# Editing a nanobody against a Myxococcia LUD domain protein

The starting design is a nanobody that lays CDR2 and the adjoining framework along a strand of its target, a LUD domain-containing protein from Myxococcia.

Target sequence: MNRARDDILARLDAARTPRVEPPRPPTAPPGMDDPPAFLRARLEEAGGRLQMAAARNWPDEIEWPLDRTAVRHLHSALPIVPSRGLGLDATTDRELDGLEICILRAEFAVAESGAVWQVPSSPRERVAALLAEHLIVVVDATEIVATLHHAYQRIDPARSAFGWFLCGPSKTADIEQSLVLGAHGPRTLDLIVTNA

Starting nanobody: DVQLVESGGGLVQPGGSLRLSCAASGRTSSLAAMGWFRQAPGKEREFIGAIILRGGMTYYALSEYGRFTISRDNSKNTLYLQMNSLRPEDTAVYYCAAIRTIDGLSEEGFDYWGQGTLVTVSS

This is the structural model for those sequences.
Amino acid sequence: MNRARDDILARLDAARTPRVEPPRPPTAPPGMDDPPAFLRARLEEAGGRLQMAAARNWPDEIEWPLDRTAVRHLHSALPIVPSRGLGLDATTDRELDGLEICILRAEFAVAESGAVWQVPSSPRERVAALLAEHLIVVVDATEIVATLHHAYQRIDPARSAFGWFLCGPSKTADIEQSLVLGAHGPRTLDLIVTNA
Amino acid sequence: DVQLVESGGGLVQPGGSLRLSCAASGRTSSLAAMGWFRQAPGKEREFIGAIILRGGMTYYALSEYGRFTISRDNSKNTLYLQMNSLRPEDTAVYYCAAIRTIDGLSEEGFDYWGQGTLVTVSS
């Protein structure tokens, strides 16, 4: 139980405009009558891809960023896809093979911003998300929230210590991003939105 | 052989804003990500957020999302941290860091670090 953190969060809410948020219905941006479609637009601006799939079968329903039968080094935080190769354990061989795919779960996604909230299981998993050639993020369709205000209401302080928001590119980016990318790191982002 | 130099730190009043810069030089074409950390006196180093250079996606720690924004100037190898609504609790040394994907992972996976720039938020 994180009473001190809860106290801090409650005071931050009180210092903001507390009567502005609850029980306010979402004041979504124009076009938010279909949050997954809005989220897709925000992700595609960053070069990502959103795919819908059934939760129990998504690995067979999605288009993979590469031939998954040929993948040698894959880390998956989700049991439905087994990890392959060296995984996240420290070895001197990781730099030779490189991590081809990293699969993580997002707790929720914020349609207004295109952000997803993730809680990686370890510091190594956190870095894997930054370095993998292809990043696949899986979120339950019922966990898409409209705005940042709704996102903060969903965060469980007891589980948030190692979480982060992943969002699209910087607003100051221009056409030269593809020209400066010569290093490793995600070439693709797929957000898999699953239905039960 | 990547060098990172932070600038823009200083004294600012509560409620104010400050923009930090991180100039990257050397072999920057092989970098995968750049990010910001901070360390208040007597505390552990704390992740603020990072940007993936391929594709420009950003990651933020919970407490900083909404107040702090990470951005990058494509015409320069410069990373920015825009900090708004500053509070005394934001007083810390702010560090720029970067990852080279080929050269392994140490110290939470960031290989290169700047010297830090001090931000003091006080009336």

Numbering is sequential along each chain, not an antibody scheme. All structures and outcomes are computational predictions, not measurements, including whether an edit strengthens, weakens or maintains binding.

Binder T58 and Y60 form backbone hydrogen bonds with target C167 and F165. Beside them, binder M57 rests on target L166, P186 and L189, while binder R54 reaches the target loop around H184. Framework L62 and Y65 cover a largely hydrophobic patch, and CDR3 meets target V127, L131 and H184.

Each candidate is compared with the parent sequence, meaning the best design so far.

## 1. G55S/M57N/I102S

The calculation disfavors G55S/M57N/I102S. In the parent sequence, M57 lies against target L166, P186 and L189, and I102 against target H184. Making both polar may weaken that packing, though no reliable model shows the new contacts.

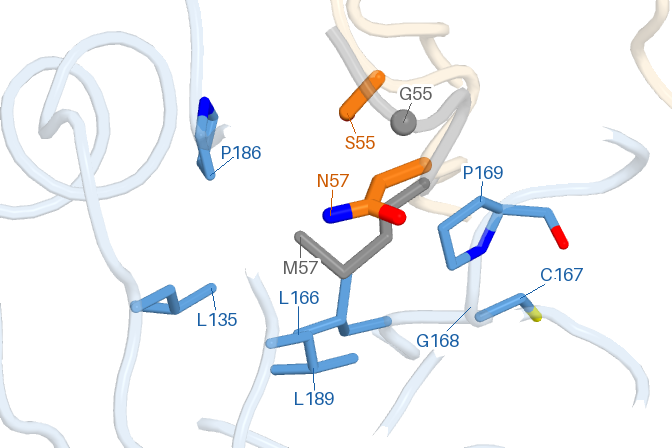
M57N and G55S near target L166, P169 and P186, with old side chains gray, new ones orange and target residues blue. The close-ups each come from a single predicted structure, whose polar contacts are dashed; the text follows the consensus of the predictions, so the two can differ.

## 2. A32F/R54K/G55S/I99F

A32F/R54K/G55S/I99F is predicted to destabilize the complex. Binder R54 hydrogen-bonds to the backbone of target A183 and G185, which lysine may not reproduce despite keeping the charge. The phenylalanines also add bulk where contact was marginal. With the placement uncertain, neither explanation is established.

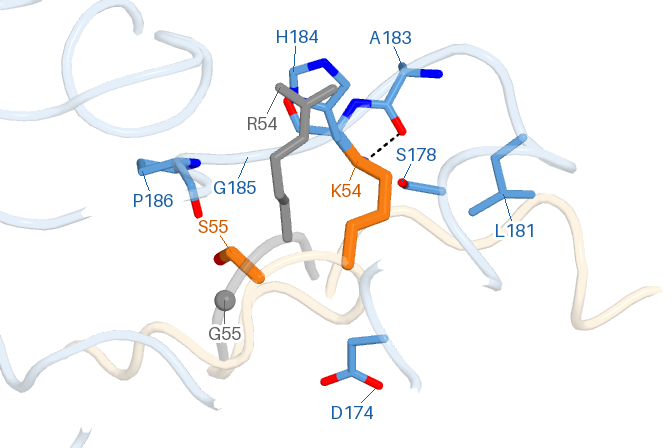
R54K and G55S near target A183, H184 and G185.

## 3. L31I/R54S/M57E/T101R

L31I/R54S/M57E/T101R is strongly disfavored by the calculation. No dependable arrangement emerges, but the edits remove the arginine that holds the target loop and introduce charges where binder M57 and T101 touched target leucines. Burying those charges could be costly.

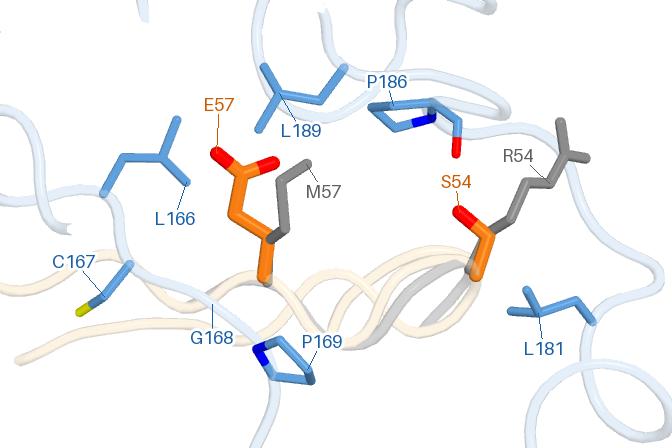
R54S and M57E, overlaid on the parent's pose, near target L166, P186 and L189.

## 4. S30A/L53I/R54D/T101A

A large destabilization is predicted for S30A/L53I/R54D/T101A. Binder R54 sits near target R187, so reversing its charge might look attractive. However, aspartate cannot donate arginine's side-chain hydrogen bonds, and binder A101 offers less surface to target L131 and H184. Both are possible costs, as the new geometry is unresolved.

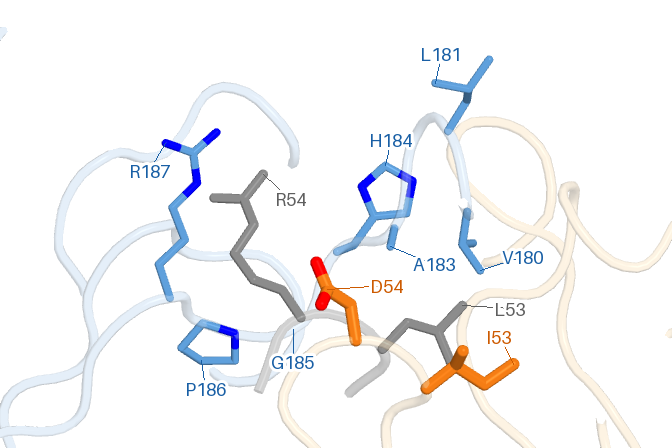
R54D and L53I near target H184, G185 and R187.

## 5. T58E/I102L/L105I

T58E/I102L/L105I is disfavored, so the starting design remains the parent sequence. Binder T58 pairs with target C167 through its backbone, which glutamate could also do. The other edits reshape hydrophobic side chains facing target H184, V127 and L131. Without a trustworthy model, the cause stays open.

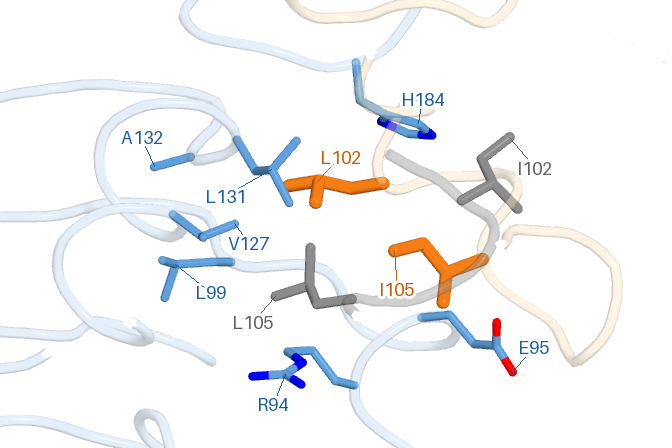
I102L and L105I, overlaid on the parent's pose, near target V127, L131 and H184.

## 6. I52S/R54G/G55A/M57F

I52S/R54G/G55A/M57F is predicted to stabilize the complex and becomes the parent sequence. Binder F57 keeps methionine's partners, target L166, P186 and L189, and adds G168, P169 and T188, suggesting that the ring fills this site more fully.

Arginine's contacts disappear, but binder G54 and A55 form backbone hydrogen bonds with target H184 and P186, and A55 leans on target R187. Binder S52 mostly lets go of target L130, which binder A33 picks up as the nanobody shifts. Smaller side chains may let CDR2 settle around the ring, although no single edit can take the credit.

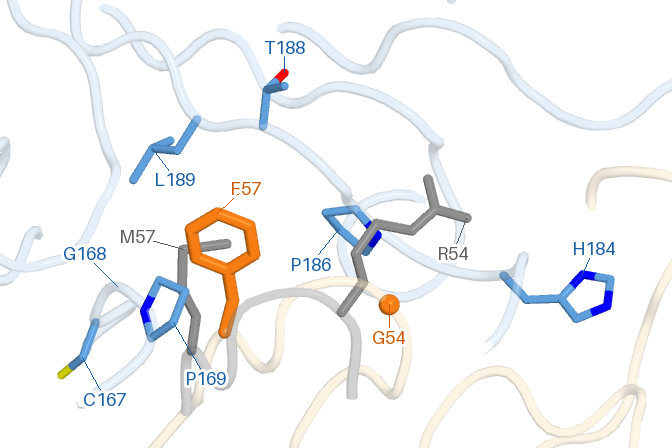
M57F and R54G near target G168, H184, P186 and T188.

## 7. I99S/R100G/G104S

The calculation strongly favors I99S/R100G/G104S, and these edits are carried forward. The edited residues do little directly: position 99 loses its faint contacts, position 100 has no persistent partner before or after, and S104 only grazes target L130.

The nanobody moves, however, bringing binder A32, I102 and D103 against target H184, L130 and L131, respectively. Binder A33 loses its packing and G54 its hydrogen bond. The gain may therefore be indirect, with the edits letting CDR3 present neighboring residues better.

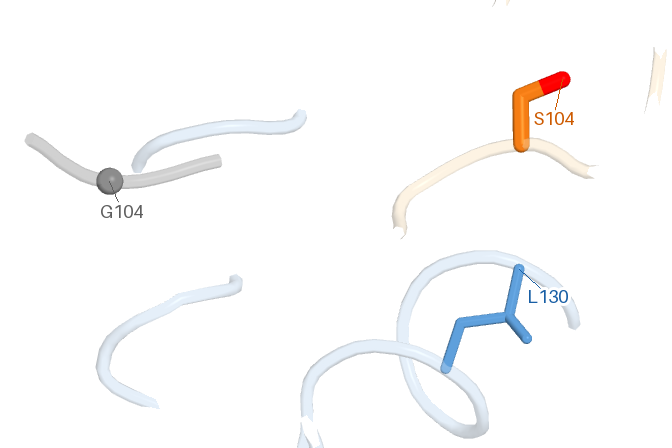
G104S near target L130, with the old binder overlaid on the new pose.

## 8. L31I/T58I/S99T

L31I/T58I/S99T is predicted to destabilize the complex. Binder I31 still skims target H184, I58 keeps the backbone bond to target C167, and T99 has no lasting contact. These contacts do not explain the loss.

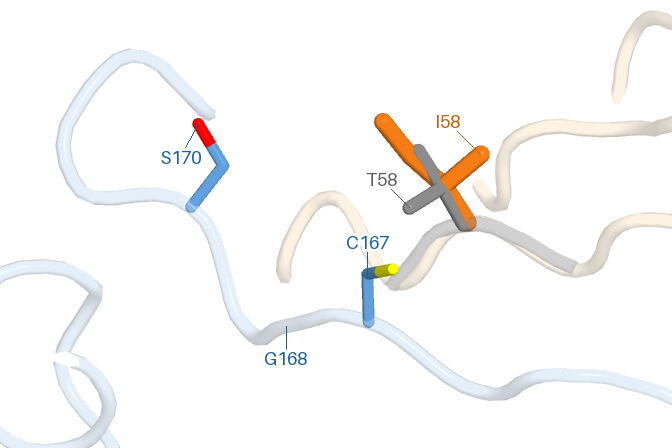
T58I near target C167, G168 and S170.

## 9. L31K/G56S/Y59D/L105R

L31K/G56S/Y59D/L105R is heavily disfavored. In the parent sequence, Y59 and L105 both lie against target L130 and W164, and Y59 also reaches target L166. Charged replacements probably suit this hydrophobic surface poorly, though the candidate cannot be placed with confidence.

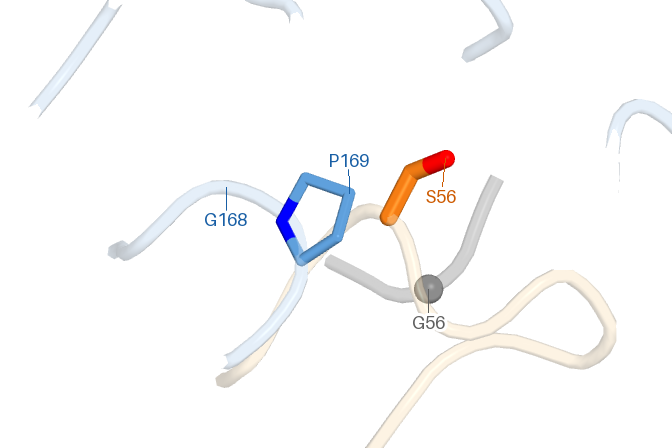
G56S, overlaid on the parent's pose, near target G168 and P169.

## 10. G54L/G56W/G100H

With G54L/G56W/G100H, predicted stability falls sharply. Binder G54 lightly brushes target H184, as G56 does target P169 and S170. Glycine needs little room and permits unusual backbone angles, so bulky replacements could crowd the interface or distort the loops. The model is too uncertain to distinguish these possibilities.

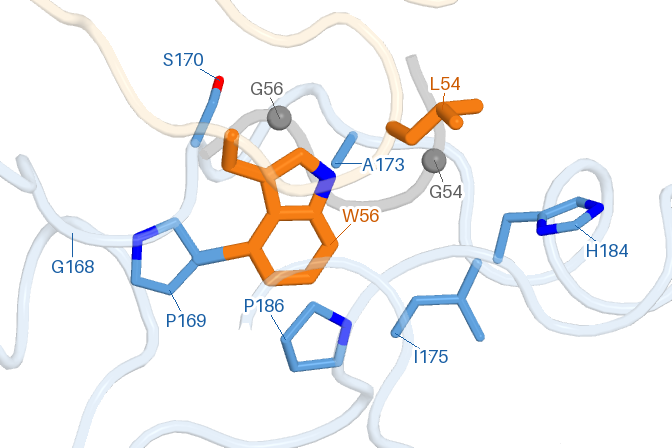
G56W and G54L near target P169, S170 and H184.

## 11. A55G/F57M/I102L

The calculation disfavors A55G/F57M/I102L. As the binder shifts, position 55 trades packing on target R187 for a backbone bond to target S170. Binder M57 gains target P169 but loses T188, while binder L102 stays on target L130. Contact remains broad, so the loss may reflect a poorer fit from flexible methionine and glycine.

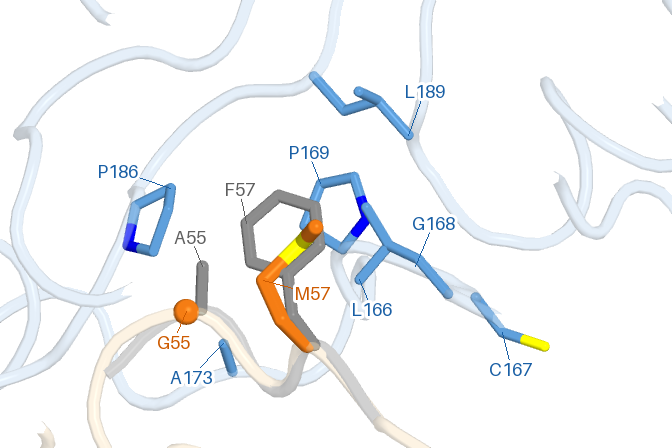
F57M and A55G near target L166, P169, P186 and L189.

## 12. S52I/G54R/A55G/F57M

S52I/G54R/A55G/F57M, which restores the original CDR2, is predicted to destabilize the complex greatly. Binder I52 regains target L130, and binder R54 forms a salt bridge with target E133 while approaching the positively charged R187. The binder repositions, with residue 57 losing target T188 and D103 losing target L131. A salt bridge evidently does not guarantee a better prediction, and this reversal supports candidate 6's edits as a group.

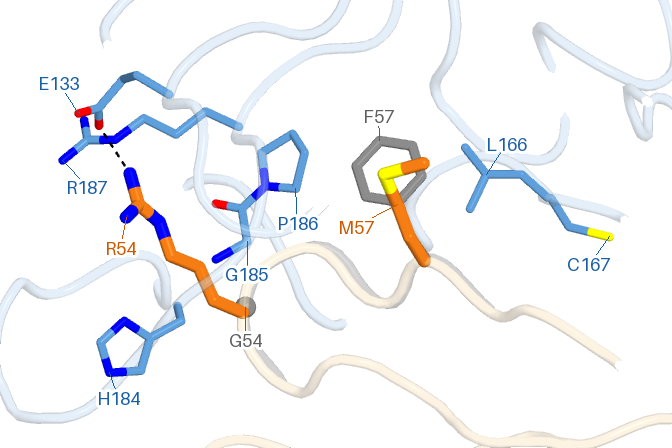
F57M and G54R near target E133, L166, P186 and R187.

## 13. G54R/T58L/L105V

G54R/T58L/L105V is disfavored by the calculation. Binder R54 again bridges to target E133 near R187, and binder L58 keeps its backbone bond while touching target S170. In the shifted complex, however, binder V105 meets target T92 and R124 instead of L130 and W164. Binder I102 and D103 lose their packing, and binder D111 nears the like-charged target D93. Disrupting CDR3's hydrophobic contacts may outweigh gains such as binder F47 reaching target W164.

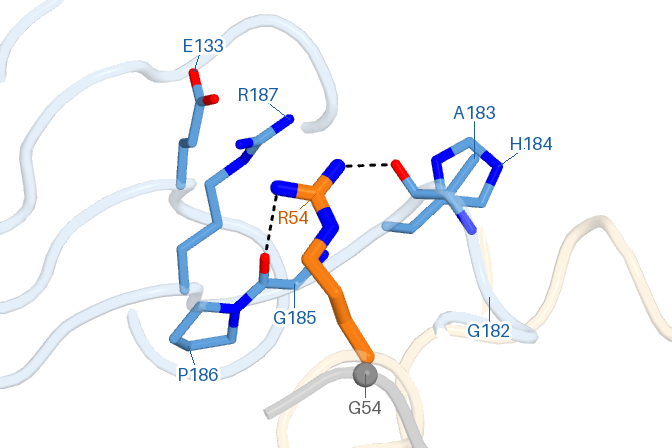
G54R near target E133, A183, G185 and R187.

## 14. L31N/A32V/F57R/Y59F

The prediction for L31N/A32V/F57R/Y59F is a large destabilization. Arginine brings charge to the position where binder F57 covered target L166, P186 and L189, a plausible penalty. Y59F keeps its ring, but with several edits and no settled geometry, the hydroxyl's value is unknown.

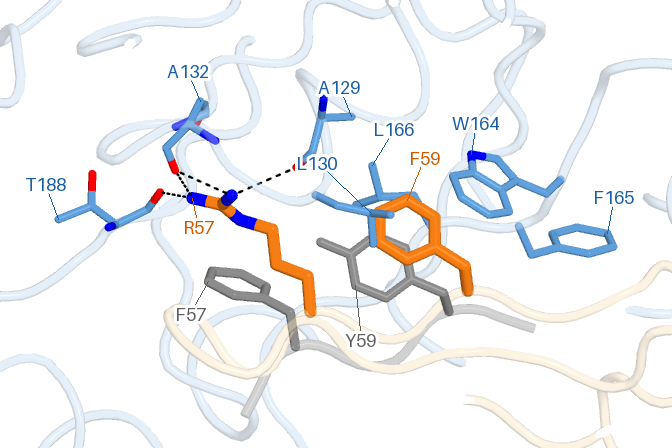
F57R and Y59F near target L130, W164, L166 and T188.

## 15. S30T/L31V/A32M/Y59K

The calculation strongly disfavors S30T/L31V/A32M/Y59K. Lysine replaces the ring lying on target L130, W164 and L166, while methionine enlarges a small residue against target H184. Lost aromatic packing or crowding could be responsible, but the new contacts cannot be assigned reliably.

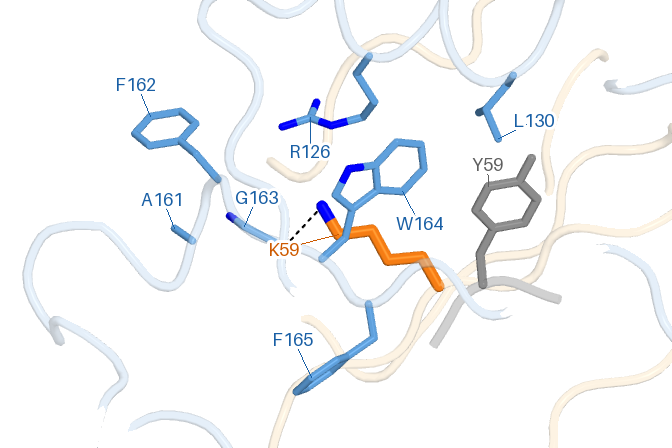
Y59K near target L130, F162 and W164.

## 16. G54M/T58S/Y59D/S104N

G54M/T58S/Y59D/S104N is expected to destabilize the complex substantially. No convincing binding mode emerges. As in candidates 9 and 15, a charge replaces binder Y59, consistent with a need for nonpolar packing on target L130 and W164, though the other edits may contribute.

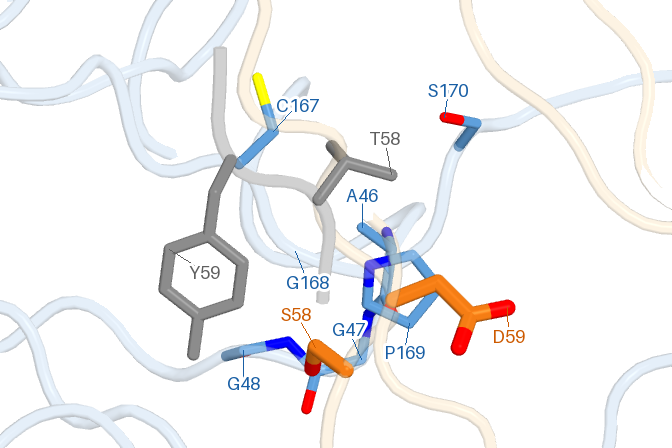
Y59D and T58S, overlaid on the parent's pose, with target C167, G168 and P169.

## What this target wants from a binder

The best design is candidate 7, carrying I52S/R54G/G55A/M57F and I99S/R100G/G104S. It is strongly favored over the start, and its interface is confidently modelled.

Final nanobody: DVQLVESGGGLVQPGGSLRLSCAASGRTSSLAAMGWFRQAPGKEREFIGAISLGAGFTYYALSEYGRFTISRDNSKNTLYLQMNSLRPEDTAVYYCAASGTIDSLSEEGFDYWGQGTLVTVSS

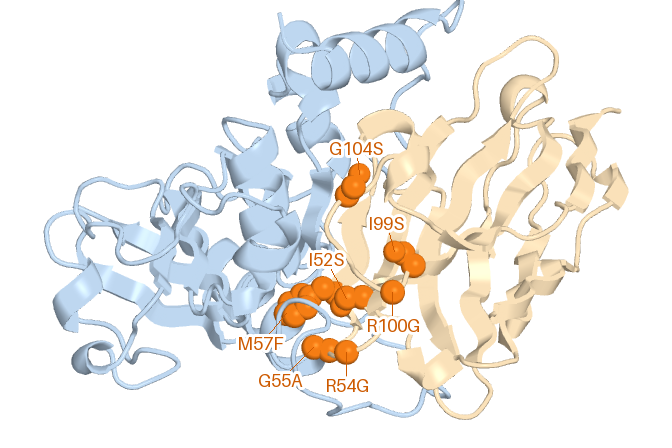
The final complex, with the target pale blue, the binder pale orange and side chains that differ from the start as orange spheres.

The predictions favor backbone pairing from binder positions 58 and 60 to target C167 and F165, flanked by aromatic side chains: phenylalanine at 57 against target L166, P186 and L189, and tyrosine at 59 against target L130 and W164. Binder I102 and L105 add aliphatic packing around target L130. Framework L62 and Y65 cover the patch around target Y152, although neither is tested by an edit.

Small residues are favored, in combination, at binder positions 52, 54 and 55 beside the target's H184–R187 loop, and at 99, 100 and 104 in CDR3. The predictions argue against charge at binder 57 or 59, bulk at 32, 54 or 56, and replacing L105 with valine or arginine. Since every candidate combines edits, these position-by-position preferences remain inferences.